# Minibinder mutations against a TCP domain-containing protein

The target is a TCP domain-containing protein.

Target sequence: MSQASKHVEWCLNKAKKEIEECKKLGKRQKHRGLLKSNPNLEEAKKHLAKAEHDFEGITKFKEIGFSDWSMSAGFYCIYHCFLAVAAKFGYESSNQTCTISLMRFLKETNKIQLDEKFI

Starting binder: QSFLDLLRRLLRLIKKLLDDEDEDDTDDSFAKNPELQSAILSAANVAAYIMFFDFNPDDGDPENDFLFEDRDDEAEKGAKEAFEEFAEWIKPDQ

Co-folded model of the target and the binder:
């Protein structure tokens, strides 16, 4: 079992526990983990648009003397790219490291599926 | 600039992934796109370096153990080089 698979499982359990706690308290549901959902192309496109926006910020922050914000813009560009892929494949994430692990997990899963085509 | 080129490539590849609505219902588009897979893994490795550089918060998430695992050495070397080039590029002009 890979570390990416272990972390994705942890992330799924984290969100499940946090949502159950919100339900018991009568609060709006929120979480800081990973949820399996239906694929959502509209949400994926919204994340891609956010990533494109963050990409433009990288050079603009540097030009106006806020170069440390360029690092953050670069990170959030990547993060929203990954959230777009997650939404395409039926995942919602509210956790940065869960999102990175999910990308590695999706790669591993597709590789395993390709190998099984020899059966 | 290597990092900006990676981001441009990633954005283009994801846009193509999302615009391809005529695929079959099995959704093999990710598995059949090694260029996208490579860009995603490279970006994940760079993102891990950015998070490490910016100091991990102590929130009970075991994320520190997972940031750099399950990588091949060549992809990790490329990601470190791209991160270092970008970090130097964003320094204020003197």
């Amino acid at each position: 079992m890979s570390q990416a698979s272990k972390h994705v499982e942890w992330c799924l359990n984290k969100a499940k526990k946090e949502i159950e706690e919100c339900k018991k308290l009568g609060k709006r549901q929120k979480h800081r983990g990973l949820l399996k959902s239906n694929p959502n192309l509209e949400e994926a496109k919204k994340h891609l648009a956010k990533a494109e926006h963050d990409f433009e910020g990288i050079t603009k922050f540097k030009e106006i003397g806020f170069s440390d914000w360029s690092m953050s813009a670069g990170f959030y560009c990547i993060y929203h790219c990954f959230l777009a892929v997650a939404a395409k494949f039926g995942y919602e994430s509210s956790n940065q490291t869960c999102t990175i692990s999910l990308m590695r997990f999706l790669k591993e899963t597709n590789k395993i599926q390709l190998d099984e085509k020899f059966i | 600039q290597s990092f900006l080129d990676l981001l441009r490539r990633l954005l283009r590849l994801i846009k193509k992934l999302l615009d391809d609505e005529d695929e079959d219902d099995t959704d093999d588009s990710f598995a059949k796109n090694p260029e996208l897979q490579s860009a995603i893994l490279s970006a994940a490795n760079v993102a891990a370096y950015i998070m490490f550089f910016d100091f991990n918060p102590d929130d009970g998430d075991p994320e520190n153990d997972f940031l750099f695992e399950d990588r091949d050495d060549e992809a990790e070397k490329g990601a470190k080089e791209a991160f270092e080039e970008f970090a130097e590029w964003i320094k204020p002009d003197q």

All structures and binding outcomes here are computed predictions, and none comes from an experiment.

## Design 1: p.Leu18Ala, p.Asp19Val, p.Ile40Tyr, p.Phe68His

Binder Leu18, in helix 1, nestles among target Leu41, Ala44, Lys45, Leu48 and Lys88. Binder Ile40, in helix 3, meets target Phe82, Val85 and Met103. The other two sites contribute little contact.

Predicted binding with these mutations worsens sharply, and no reliable pose emerges. Alanine may leave a cavity, while tyrosine may crowd its pocket.

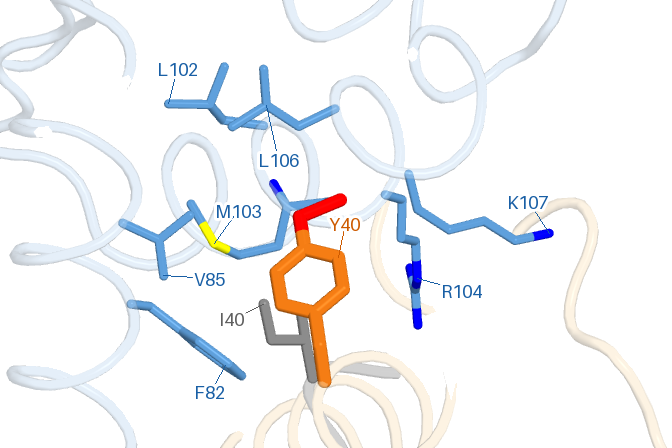
p.Ile40Tyr near target Phe82, Val85 and Met103, with the old side chain gray, the new orange and target residues blue. Throughout, dashed lines are the polar contacts of just the one model drawn; the text counts only contacts that most of the models share.

## Design 2: p.Ala43Ile, p.Ala47Thr, p.Asp61His, p.Phe66Leu

The helix 3 alanines face target Phe75, Ile78 and Phe82. Loop residues Asp61 and Phe66 reach target Trp10 and Gln3/His7, respectively.

My read: probably a large loss in affinity. Ile43 keeps its partners, Thr47 trades target Phe75 for Ile100, and His61 disengages. Branched side chains may pry these close surfaces apart.

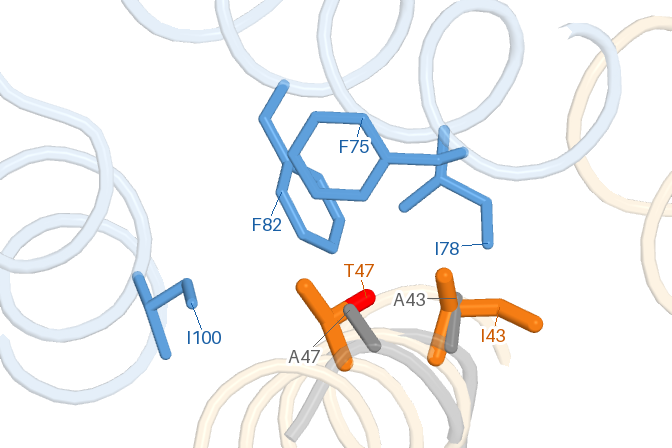
p.Ala47Thr and p.Ala43Ile beside target Phe75, Ile78, Phe82 and Ile100.

## Design 3: p.Phe3Tyr, p.Leu18Lys, p.Met51Leu, p.Asp61Asn

Besides Leu18 and Asp61, this changes binder Phe3, against target Gly74 and Ile78, and Met51, against target Phe75, Gln96 and Thr97.

Per the model, binding falls steeply, with no dependable pose. Placing Lys18 between two target lysines is a plausible cause.

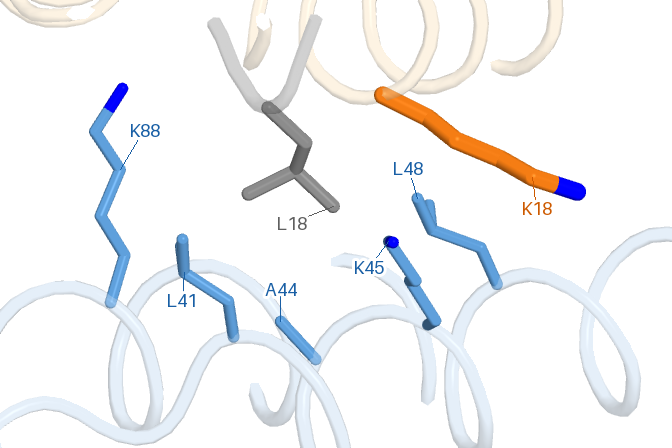
p.Leu18Lys among target Leu41, Lys45, Leu48 and Lys88.

## Design 4: p.Leu18Phe, p.Phe66Ser, p.Phe86Trp

Leu18 and Phe66 change alongside helix 4's Phe86, which rests on target Ile58 and Met71.

Predicted binding worsens. Phe18 exchanges target Lys45 for Ala84, Ser66 retains only target Gln3, and Trp86 leaves target Ile58. The larger rings may fit poorly.

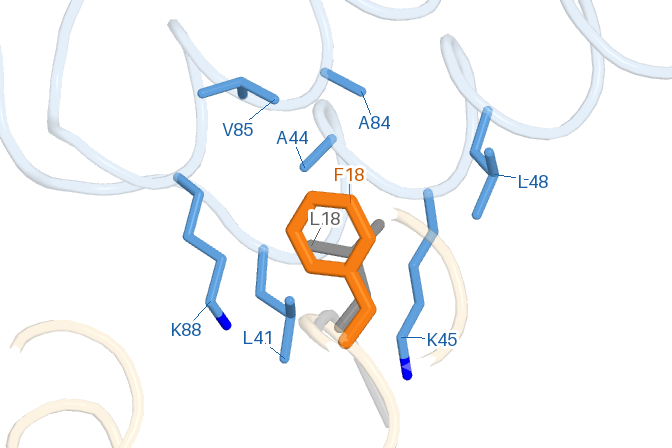
p.Leu18Phe near target Leu41, Leu48, Ala84 and Lys88.

## Design 5: p.Leu10Phe, p.Glu21Gln, p.Phe66Val, p.Ile90Val

Binder Leu10 touches target Cys81, Glu21 grazes target Lys45, and Phe66 lies by target His7. Helix 4's Ile90 covers target Ser67, Ser70 and Met71.

My read: probably a loss in affinity. Phe10 adds target Phe82, but Val90 keeps only target Ser67, suggesting that valine is too short here.

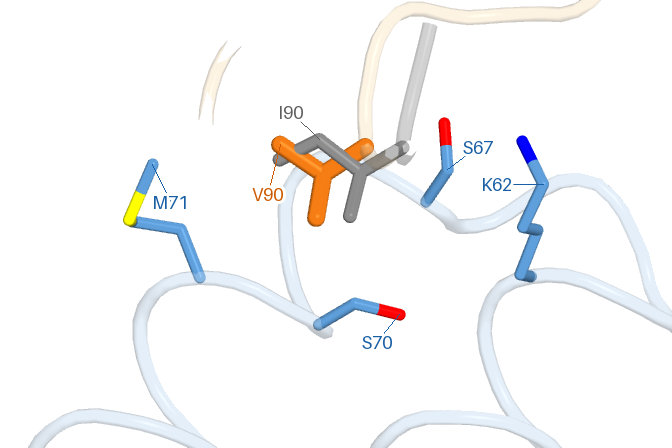
p.Ile90Val beside target Ser67, Ser70 and Met71.

## Design 6: p.Asp54Glu, p.Ile90Leu, p.Pro92Ser

Binder Asp54 and Pro92 only brush target Met71 and Ser67, respectively, while Ile90 packs against both.

Per the model, binding moves upward, and this becomes the working design. The longer Glu54 reaches target Met71, Leu90 preserves isoleucine's contacts, and Ser92 hydrogen-bonds to target Lys62. Any of the three could be responsible.

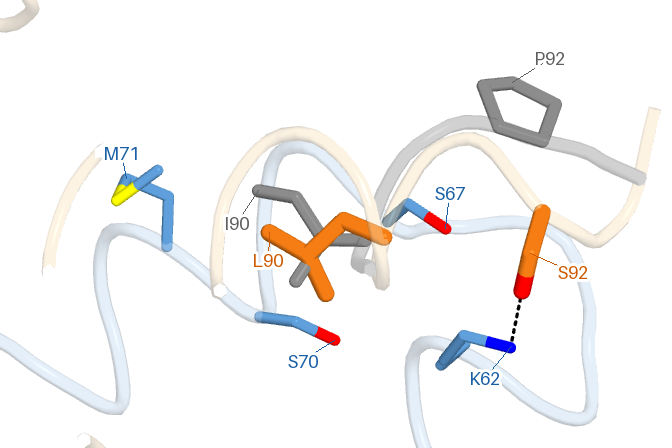
p.Ile90Leu and p.Pro92Ser near target Lys62, Ser67, Ser70 and Met71.

## Design 7: p.Leu17Phe, p.Ala48Thr, p.Phe66Val

Binder Leu17 contacts target Lys88 and Phe89, Ala48 skims target Ile100, and Phe66 meets target Gln3 and His7.

Predicted binding holds, and the working design stays. Phe17 loses target Phe89, Thr48 hydrogen-bonds to target Arg104, and Val66 keeps both packing partners. Small gains and losses may cancel.

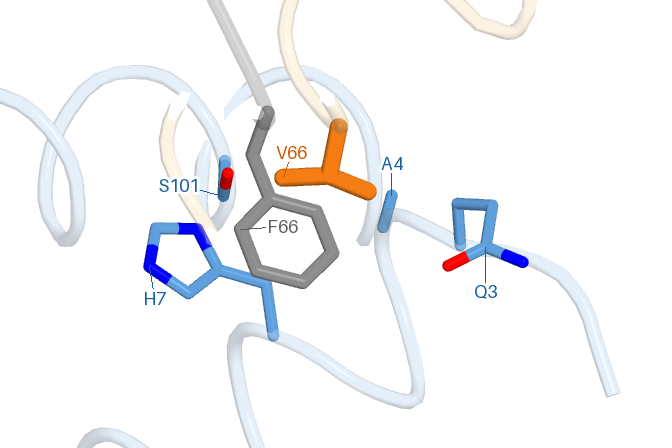
p.Phe66Val beside target Gln3 and His7.

## Design 8: p.Phe3Tyr, p.Leu7Asp, p.Phe86Tyr, p.Asp93Glu

Binder Leu7 sits against target Phe55, Cys77 and Ile78. Phe3 and Phe86 also occupy nonpolar patches, while Asp93 grazes target Lys62.

My read: probably a large loss in affinity. Both tyrosines gain hydrogen bonds, but Asp7 puts a charge among hydrophobic side chains. Stripping water from that carboxylate likely costs more than the bonds repay.

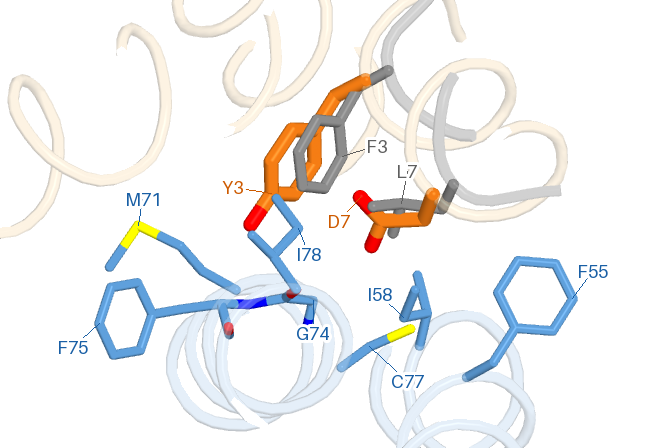
p.Leu7Asp and p.Phe3Tyr near target Phe55, Gly74, Cys77 and Ile78.

## Design 9: p.Leu17Phe, p.Asp25Ser, p.Ile50Met, p.Leu67Gln

Binder Leu17 meets target Lys88 and Phe89, Ile50 meets target Met71 and Phe75, and Leu67 meets target Thr97. Asp25 has no stable partner.

Per the model, binding moves upward, and these mutations join the working design. Met50 keeps both partners and Gln67 switches to target Gln3. Elsewhere, binder Thr26 hydrogen-bonds to the target's Lys88 backbone, and binder Asp61 forms a salt bridge with target Lys14. These indirect changes may explain the gain.

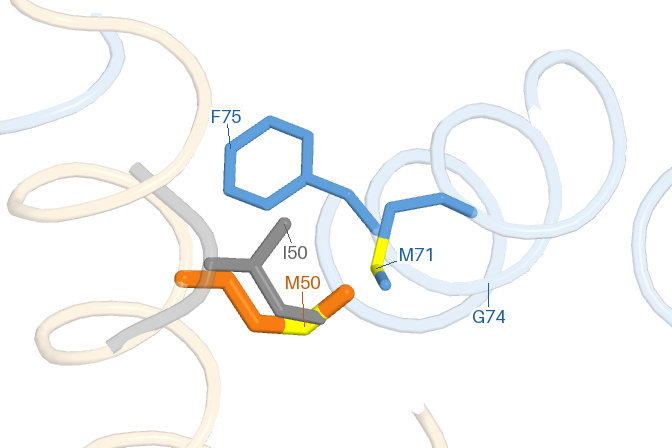
p.Ile50Met beside target Met71, Gly74 and Phe75.

## Design 10: p.Phe3Asn, p.Leu41Gln, p.Phe86Leu, p.Leu90Phe

Binder Phe3 covers target Gly74 and Ile78, Phe86 and Leu90 share target Met71, and Leu41 brushes target Arg104.

Predicted binding worsens greatly. Asn3 and Leu86 both disengage. Gln41 and Phe90 find new partners, apparently too little to replace two aromatic anchors.

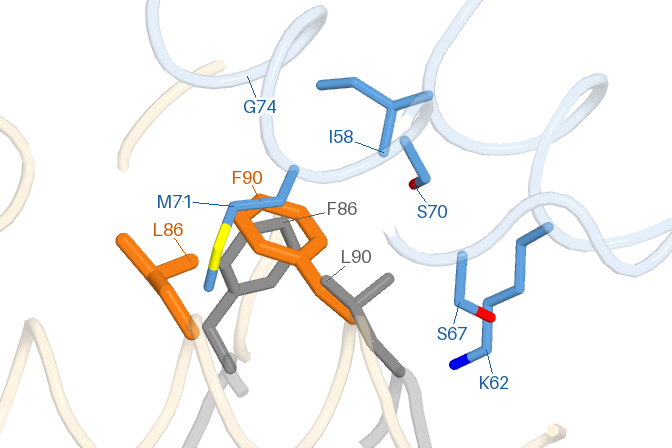
p.Leu90Phe and p.Phe86Leu near target Ile58, Ser70 and Met71.

## Design 11: p.Asp27Gly, p.Ile40Lys, p.Ala43Arg, p.Ala47Pro

Binder Asp27 is peripheral, whereas Ile40, Ala43 and Ala47 line helix 3's face against target Val85, Phe82 and Phe75.

My read: probably a large loss in affinity. The binder shifts, bringing Pro47 to target Ile119. Two charges on a hydrophobic face and a helix-disrupting proline likely spoil the original fit.

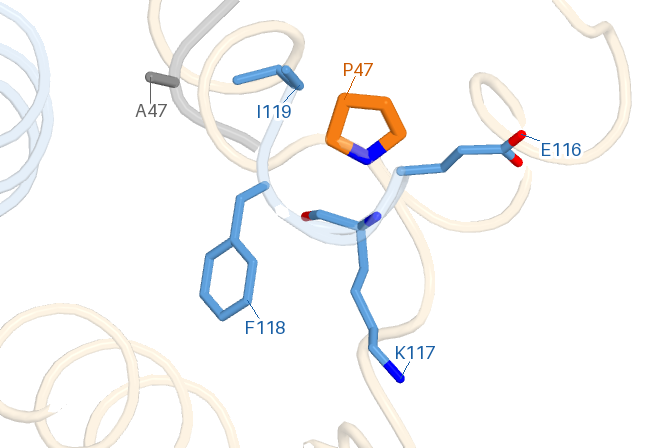
p.Ala47Pro near target Phe118 and Ile119, with the old binder overlaid on the new pose.

## Design 12: p.Leu41Phe, p.Phe86Tyr, p.Leu90Phe

Binder Leu41 skims target Arg104, while Phe86 and Leu90 together cover target Ile58, Ser70 and Met71.

Per the model, binding moves downward. Phe41 reaches target Lys107. Tyr86 hydrogen-bonds to the target's Ser70 backbone but leaves target Ile58, and Phe90 loses target Ser70. The enlarged pair may crowd each other.

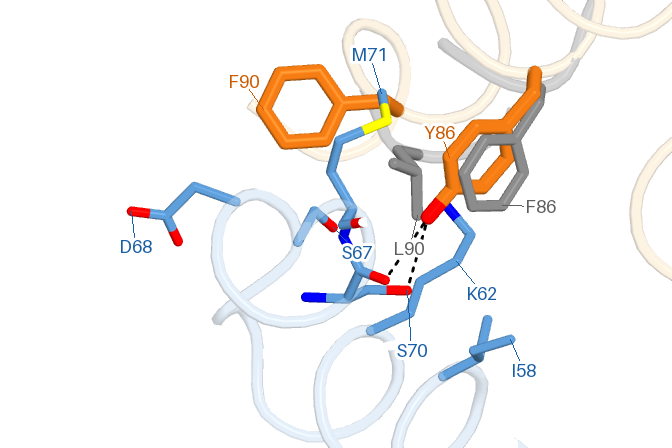
p.Leu90Phe and p.Phe86Tyr near target Ile58, Ser70 and Met71.

## Design 13: p.Arg8Val, p.Phe30Asn, p.Glu63Val, p.Phe86Ile

Helix 2's Phe30 lies against target Phe89, Leu106 and Asn110. Binder Arg8, Glu63 and Phe86 touch target Phe55, Trp10 and Ile58/Met71, respectively.

Predicted binding worsens sharply. Asn30 disengages, and Ile86 retains only target Met71. Lost aromatic packing is again a likely reason.

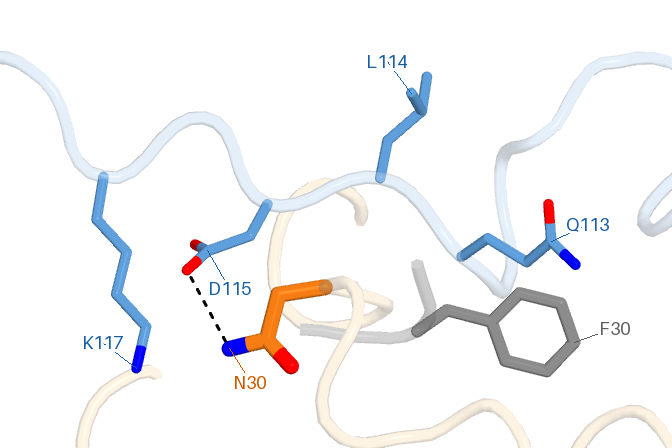
p.Phe30Asn near target Gln113 and Leu114, with the old binder overlaid on the new pose.

## Design 14: p.Asp27Glu, p.Asn45Asp, p.Asn64Ile, p.Phe66Leu

Binder Asp27 and Asn45 make glancing contacts. In the loop, Asn64 hydrogen-bonds to target His7 and Thr97, and Phe66 packs against both.

My read: probably no real difference in affinity, so the working design stays. Ile64 loses those bonds and Leu66 disengages. Compensation may come from Glu27 reaching target Phe89 and Asp45 pairing with target Arg104.

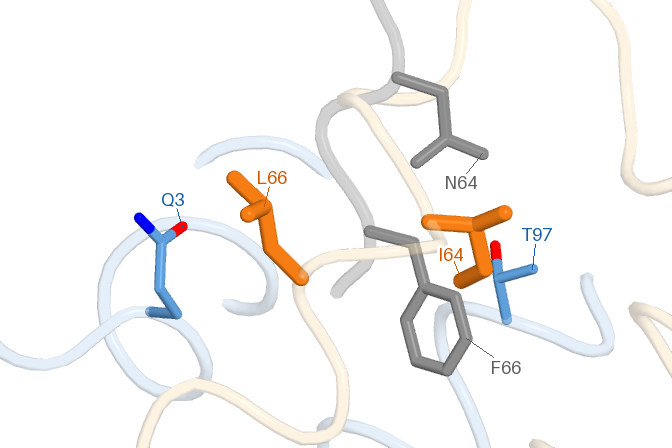
p.Phe66Leu and p.Asn64Ile near target Gln3 and Thr97, with the old binder overlaid on the new pose.

## Design 15: p.Asp19Tyr, p.Gln37Asp, p.Asp93Asn

Binder Gln37 rests on target Lys107, while Asp19 and Asp93 graze target Lys45 and Lys62.

Per the model, binding moves downward. Tyr19 packs against target Lys45 and Asp37 forms a salt bridge with target Lys107, yet binder Thr26 releases target Lys88 and Phe89. The contacts give no clear explanation.

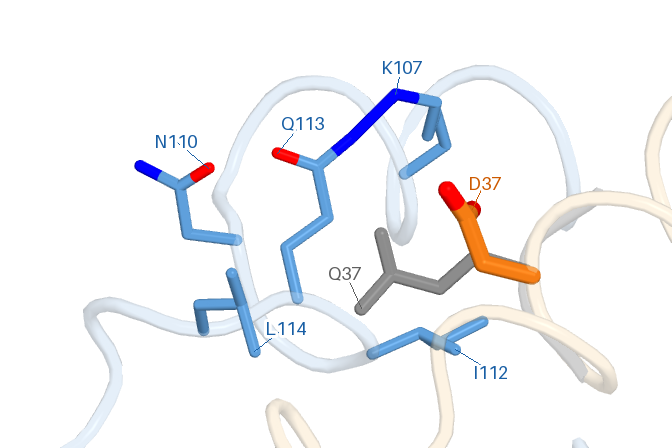
p.Gln37Asp near target Lys107 and Ile112.

## Design 16: p.Asp27Glu, p.Leu41Ile, p.Asn64Ile, p.Phe66Val

Binder Asp27 and Leu41 brush target Phe89 and Arg104, respectively. Asn64 and Phe66 engage target His7 and Thr97.

Predicted binding holds, leaving the working design unchanged. Glu27 and Ile41 pack more fully, Ile64 disengages, and Val66 touches only target Gln3. These loop contacts seem replaceable.

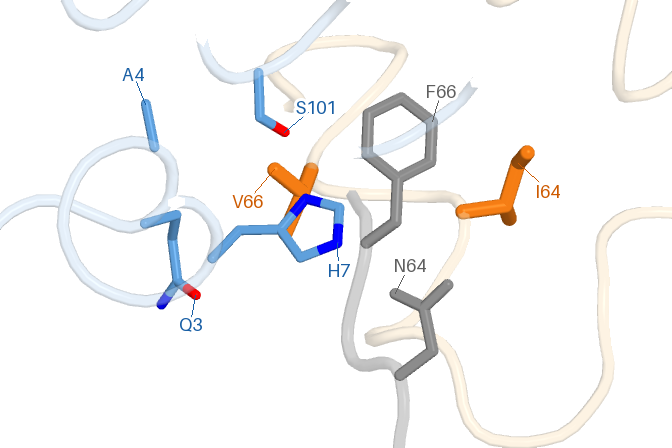
p.Phe66Val and p.Asn64Ile near target Gln3 and His7, with the old binder overlaid on the new pose.

## What this target wants

Design 9, which includes Design 6's mutations, is the best overall and is predicted to bind better than the start.

Final binder: QSFLDLLRRLLRLIKKFLDDEDEDSTDDSFAKNPELQSAILSAANVAAYMMFFEFNPDDGDPENDFQFEDRDDEAEKGAKEAFEEFAEWLKSDQ

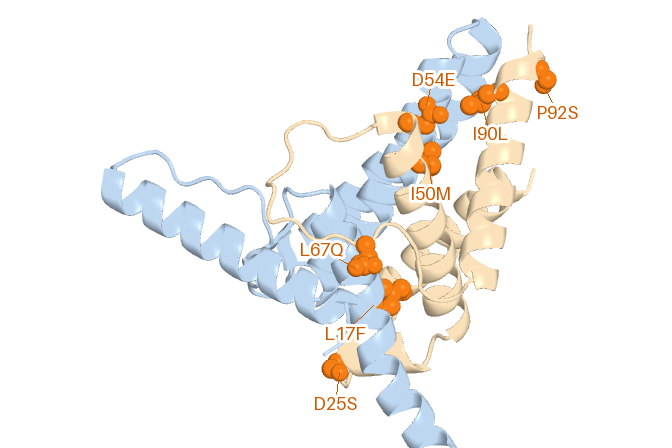
The final complex, with the target pale blue, the binder pale orange and side chains that differ from the start as orange spheres.

The predictions favor a closely fitted hydrophobic face, although mutations always came in groups, so each positional preference is an inference. Binder Leu7, Leu11, Ile14 and Leu18 supply aliphatic packing across target Leu48, Phe55, Ile78 and Cys81. Helix 3 suits isoleucine at 40 and small alanines at 43 and 47, facing target Val85, Phe82 and Phe75. Phenylalanines at binder positions 3, 30 and 86 appear to be anchors, and leucine or isoleucine at 90 covers target Ser70 and Met71.

The models tolerate more variety at binder positions 17, 27, 64 and 66, and accommodate polar contacts at the edges. They disfavor charges in hydrophobic patches, proline within helix 3, and resizing well-fitted side chains. An added hydrogen bond or salt bridge does not by itself ensure better predicted binding.